The surface that the binder covered on its target, a HIT domain-containing protein from Nitrososphaerota, had two main parts. One was a β-strand whose backbone was available for hydrogen bonding, and the other was a helical face rich in leucine, methionine and alanine, with polar and charged residues nearby. The binder was a 65-residue minibinder that met this surface with strands and loops.

Target sequence: MQSSLNELGICPMCQVVGAETGGPRQILATDFYVAFTPWVSKHSYEFWIYPKHHQTSILKMSQKEMMDLALMLRSTLGGLAKALDNSAFNLVFHSSSEKKTTKQIHWHIEVYPKISTWAGLELGAGIFVNEVSPENAAQVLGSMSRKELAQMVGIT

Starting binder sequence: DDEVVVESDDDVVANIAPRGSKFRVRLKDDDDKKTLILEQDDDGRFTVERVKEDDKPKVSTVDIN

All structures and binding outcomes here were computational estimates, and none was measured. Each mutant was made from, and compared with, the best binder so far, called the baseline.

The first mutant combined R19K and F46L, and it ranked worse than the starting design. Binder Phe46 had rested against target Ala70, Leu73, Arg74 and Leu77, while binder Arg19 had formed a salt bridge with target Glu148 and a backbone hydrogen bond to Asn86. The mutant could not be placed reliably on the target, so neither mutation could be singled out.

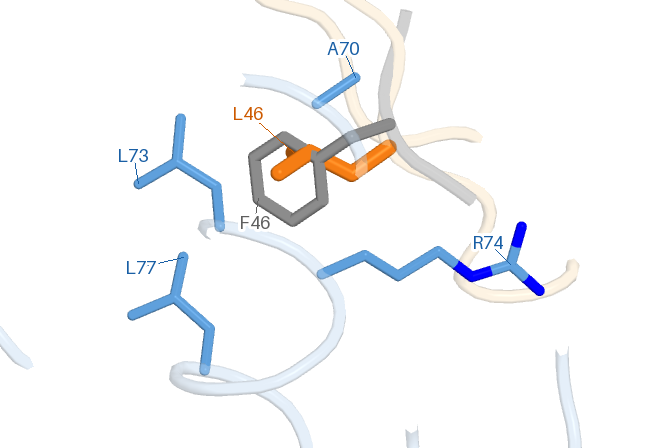
F46L is shown beside target Ala70, Leu73, Arg74 and Leu77, with the old side chain gray, the new one orange and the target's residues blue. These views use one predicted model apiece and draw its polar contacts as dashes; the description keeps to bonds found in a majority of the models.

With R45W and F46I, computed binding stayed about level. Binder Trp45 removed a positive charge from beside target Arg74 and lay against Met152, but the smaller binder Ile46 no longer reached target Leu77. The salt bridge to target Glu148 also disappeared. Gains and losses may have cancelled, and neither mutation was kept.

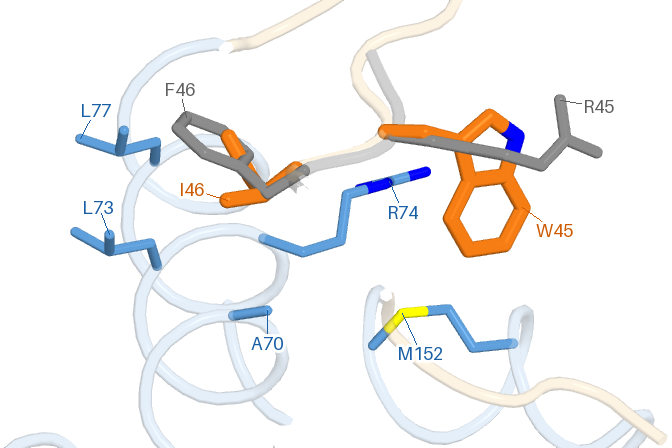
F46I and R45W are shown with target Ala70, Leu73, Arg74, Leu77 and Met152.

T35S, V48I and K58T together also scored about the same as the baseline, which stayed in place. The extra carbon of binder Ile48 added target Leu69 to existing contacts with Met66 and Ala70, while a backbone hydrogen bond between binder Val12 and target Phe93 was lost. Binder positions 35 and 58 had little or no contact either way.

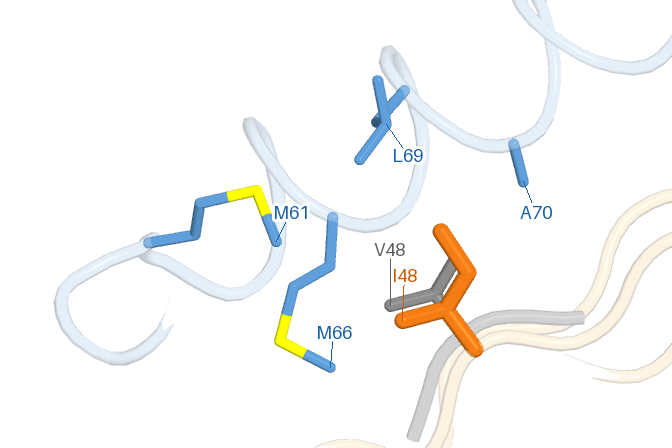
V48I is shown among target Met61, Met66, Leu69 and Ala70.

A mutant carrying A14V, A17P and V48I outperformed the baseline in silico. Binder Val14 kept the backbone hydrogen bond to target Leu91 and added side-chain contact with Phe93. Binder Ile48 again reached target Leu69, whereas binder Pro17, in a loop, only grazed target Ala88. Valine suits a β-strand and offers more nonpolar surface than alanine, which may have helped, although no mutation was tested alone. All three entered the baseline.

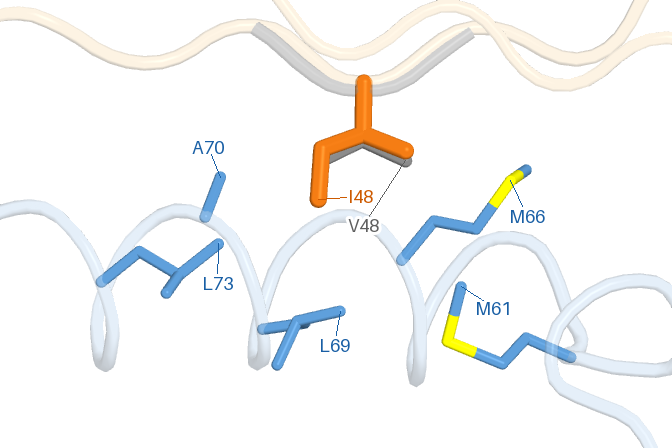
V48I is shown with target Met61, Met66, Leu69, Ala70 and Leu73.

I16Y, F23K and R50K sent computed binding down. Binder Ile16 and Phe23 had touched target Phe89 and Leu91, respectively, and binder Arg50 had hydrogen-bonded to the backbone of target Leu59 and Met61. No dependable model of the complex emerged. Possible costs included a charge placed beside a nonpolar strand and the loss of arginine's guanidinium group, which can bridge backbone carbonyls.

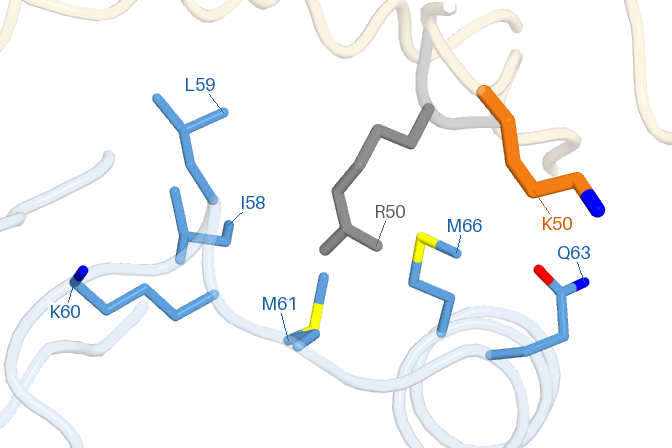
R50K is overlaid on the earlier pose, near target Leu59, Lys60, Met61 and Met66.

The combination of R19E, F46Y and R50G ranked far worse. Glycine removed the side chain that had bonded to the target backbone, tyrosine brought a hydroxyl toward the nonpolar patch around target Leu73, and glutamate reversed the charge of the binder loop residue beside target Asn86. Any of these could have mattered, since the mutant's position on the target was uncertain.

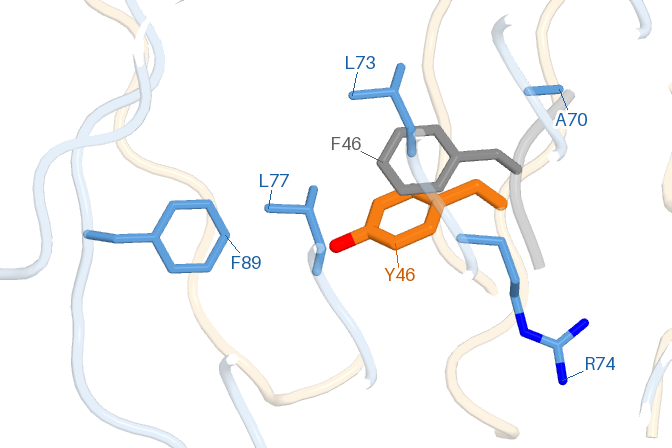
F46Y is overlaid on the earlier pose, beside target Ala70, Leu73, Arg74, Leu77 and Phe89.

F23M, V25I and D43Q left the ranking essentially unchanged and were not retained. Binder Met23 gave up the contact with target Leu91, binder Ile25 met target Phe93 as valine had, and binder residue 43 still only brushed target Arg74. These changes appeared to be tolerated as a set.

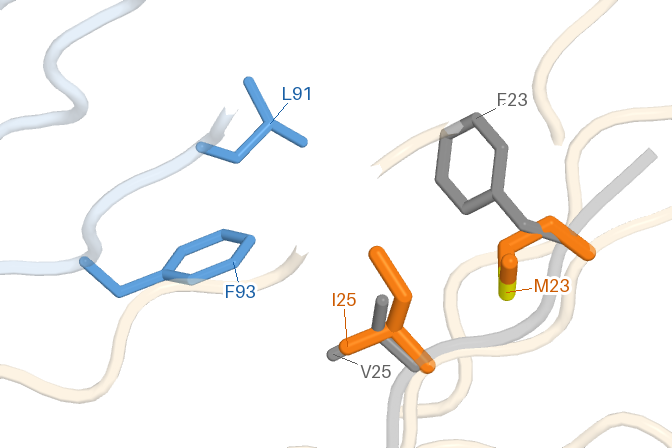
V25I and F23M are shown with target Leu91 and Phe93.

Computed binding fell sharply with D43Y, F46H and I48M. Binder Phe46 and Ile48 had together covered the target helix from Met66 to Leu77. A more polar histidine and a more flexible methionine may have covered it poorly, but the mutant gave no trustworthy arrangement in which to check this.

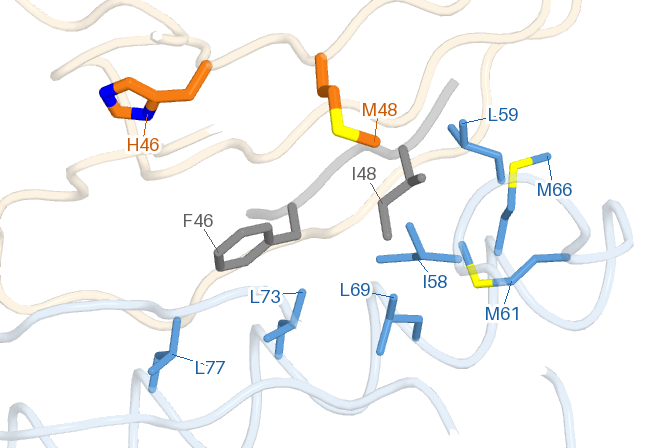
I48M and F46H are overlaid on the earlier pose, near target Met66, Leu69, Leu73 and Leu77.

The mutant with D9E, D31S and L36R scored far below the baseline. The binder's two loop aspartates had made only glancing contact, whereas its Leu36 had sat against target Ile58 and Met61. A charged arginine in that oily patch was the likeliest problem, though the new contacts could not be modelled with confidence.

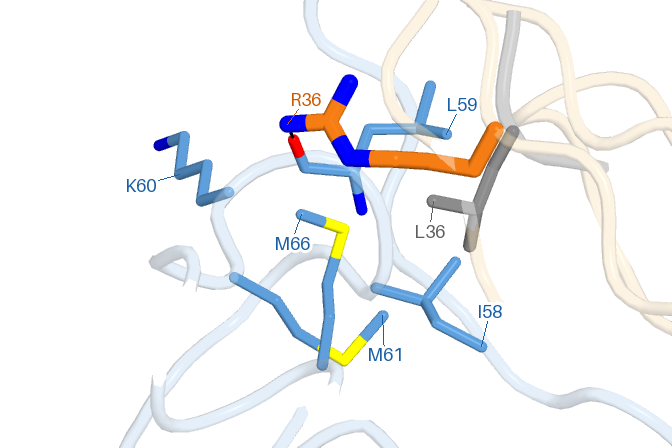
L36R is shown beside target Ile58, Leu59, Met61 and Met66.

V14L, D31M and R50F were expected to reduce affinity. Phenylalanine could not supply the hydrogen bonds that binder Arg50 had donated to the target backbone, and leucine added bulk where binder Val14 had met target Phe93. With no reliable placement of the mutant, both explanations remained tentative.

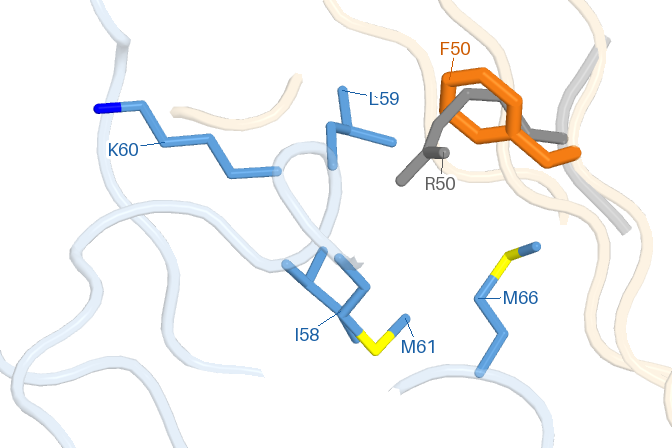
R50F is shown near target Leu59, Lys60, Met61 and Met66.

With I16V, F46L and D63E, computed binding went up, and the mutant became the baseline. Binder Val16 preserved both backbone pairing and side-chain contact with target Phe89. Binder Leu46 touched target Ala70 and Leu73 but no longer Arg74 or Leu77, and binder Glu63 just skimmed target Met67. Elsewhere, binder Asn15 and Thr61 gained hydrogen bonds to target Lys114 and Gln63, respectively, and binder Ser60 met target Met66. Smaller side chains may have let the surfaces settle together. F46L had also appeared in a losing mutant with R19K, so its companions or its background evidently mattered.

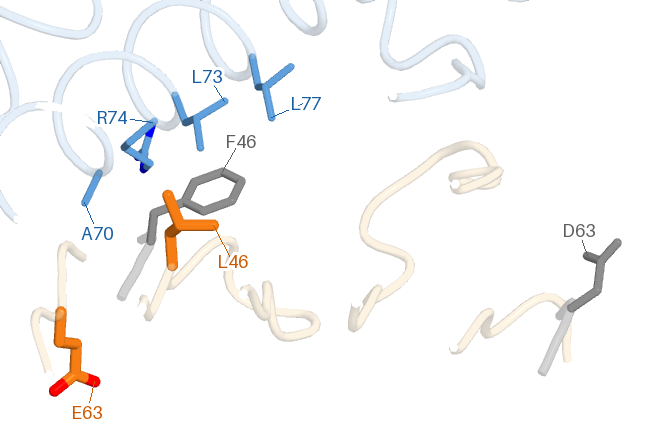
F46L and D63E are shown with target Ala70, Leu73, Arg74 and Leu77.

A mutant bearing D31Y, L36Q and R50K underperformed by a wide margin in silico. It altered the binder loop beside target Lys99, put a polar amide where leucine had covered target Ile58 and Met61, and again removed the arginine that bonded to the target backbone. Its binding geometry was unresolved, but the result echoed earlier losses involving binder positions 36 and 50.

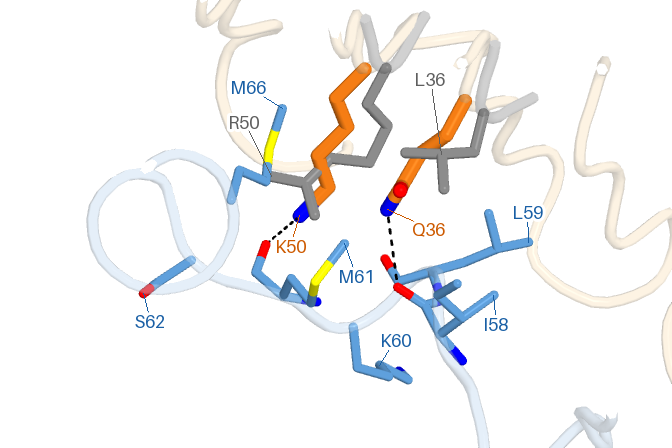
R50K and L36Q are shown near target Ile58, Leu59, Met61 and Met66.

D29L, E49R and S60M likewise ranked far worse. Binder Asp29 had lain against target Leu59, while binder Ser60 and, marginally, Glu49 had touched target Met66. Larger residues near that methionine might have crowded the interface, but no credible complex was predicted, and the old contacts did not settle the cause.

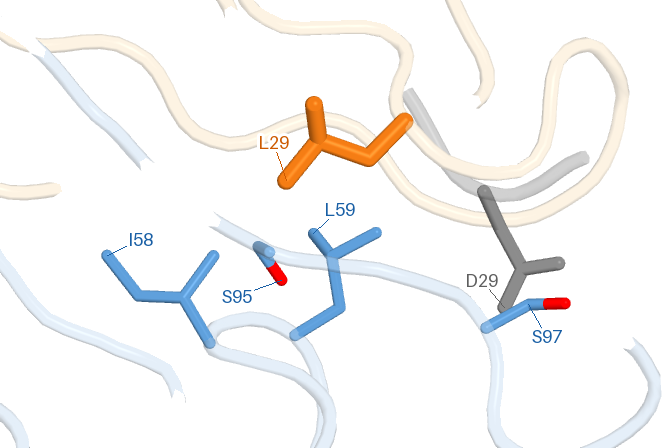
D29L is overlaid on the earlier pose, beside target Ile58, Leu59, Ser95 and Ser97.

Together, V14L, V25Y and D29L were expected to reduce affinity greatly. Both new leucines kept their predecessors' contacts, but binder Tyr25 lost hold of target Phe93. Binder Phe23 and Leu27, on the same strand, also came away from target Leu91 and Ile58. This suggested that tyrosine was too large for a site that had accepted valine and isoleucine. However, V14L and D29L had each appeared in another losing mutant and could have shared the blame.

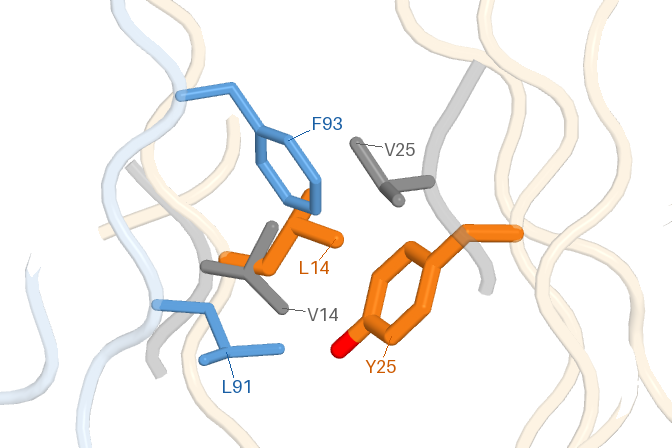
V14L and V25Y are shown with target Leu91 and Phe93.

The pair S8V and S21N scored far above the baseline. Neither of these binder loop serines had made lasting contact with the target. Binder Val8 now nestled against target Leu59 and Ser97, while binder Asn21 hydrogen-bonded to the backbone of target Ser87 and touched Phe89. Binder Asp9 and Lys34 also picked up target Ser96 and Glu98. The gain plausibly came from extending the interface while sparing its nonpolar centre, and both mutations were carried forward.

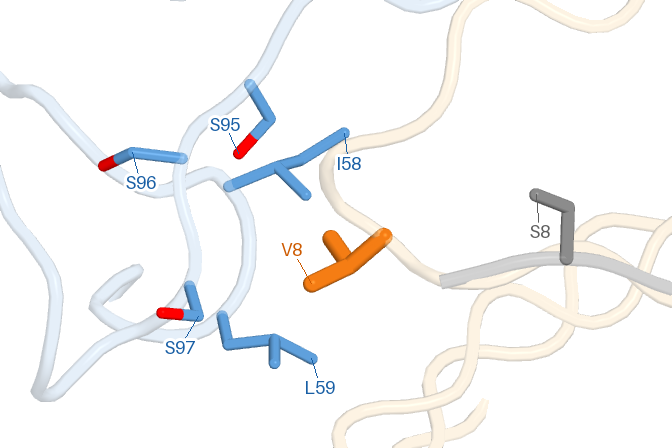
S8V is shown near target Leu59, Ser95, Ser96 and Ser97, with the old binder overlaid on the new pose.

R19Y and I64H drove computed binding steeply down. Binder Ile64 had by now been lodged among target Met67, Ala70, Leu71, Arg74 and Met152, and histidine held none of these contacts, perhaps because its polar ring suited the largely aliphatic site poorly. Binder Tyr19 touched target Ala81, but the nearby binder Asn21 lost its contacts with target Ser87 and Phe89, so either mutation could have contributed.

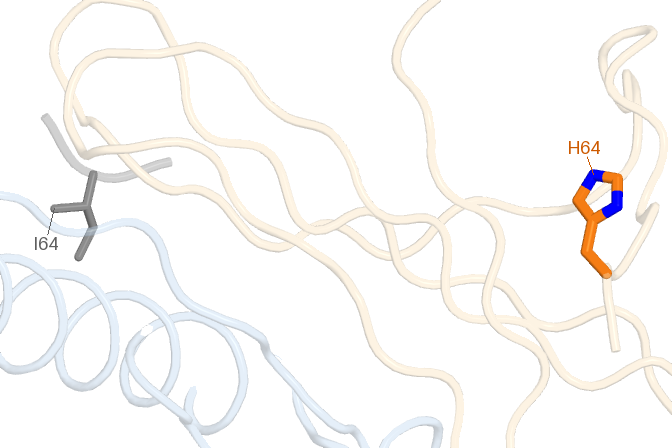
I64H is shown with the old binder overlaid on the new pose and no target residue near enough to draw.

The mutant with V13S, K58T and I64V ranked better, and all three mutations were kept. Binder Ser13 replaced simple contact with target Asn90 by a hydrogen bond, and binder Asn15 gained one to the same residue. Binder Val64 let go of target Met67 but retained the rest of its site, while binder Thr58 made no steady contact. Better polar matching around target Asn90 was a reasonable, though unisolated, explanation.

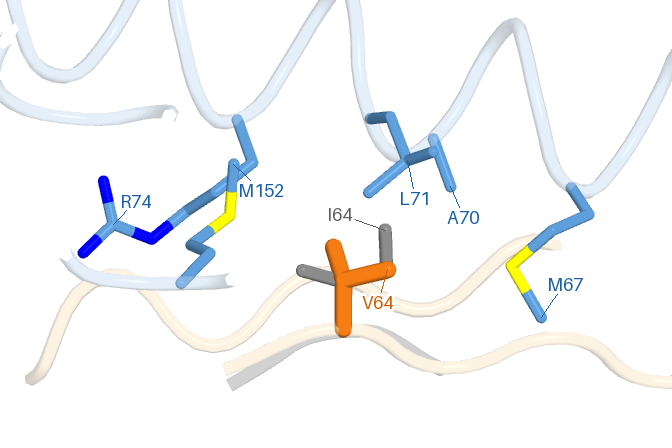
I64V is shown among target Met67, Ala70, Leu71, Arg74 and Met152.

This mutant was the best design overall, ranking far better than the start with a confidently predicted interface. It carried S8V, V13S, A14V, I16V, A17P, S21N, F46L, V48I, K58T, D63E and I64V.

Final binder sequence: DDEVVVEVDDDVSVNVPPRGNKFRVRLKDDDDKKTLILEQDDDGRLTIERVKEDDKPTVSTVEVN

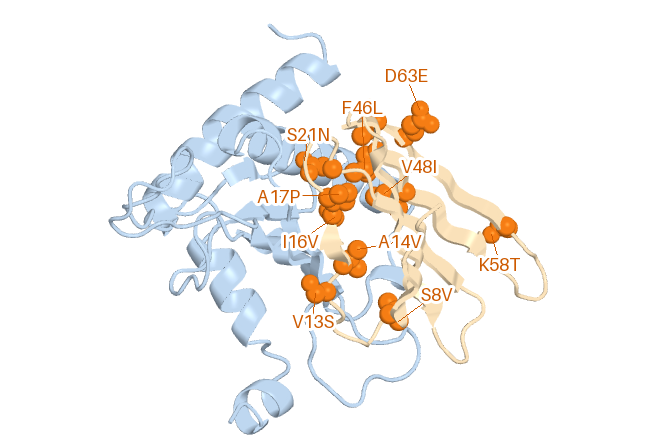
The whole final complex is shown with the target pale blue, the binder pale orange and the side chains that differ from the start as orange spheres.

Taken together, the predictions favored a binder that paired with the target's strand and covered its helical face with moderately sized nonpolar side chains. Binder Val14 and Val16 made backbone hydrogen bonds to target Leu91 and Phe89, and binder Phe23, Val25, Leu27 and Leu38 covered target Leu91 and Phe93. Binder Leu36, Leu46, Ile48 and Val64 lay over the helical face. Polar residues were favored where they had partners: binder Ser13 and Asn15 at target Asn90, binder Asn21 at the backbone of target Ser87, and binder Arg50 at the backbone of target Met61. A small nonpolar residue at binder position 8 extended the interface over target Leu59.

The predictions disfavored mutants with polar or charged residues at binder positions 23, 36, 46 or 64, tyrosine at 16 or 25, leucine at 14 or 29, or any tested replacement of binder Arg19 or Arg50. Because mutations always came in groups, each of these preferences remained an inference from the combinations tried.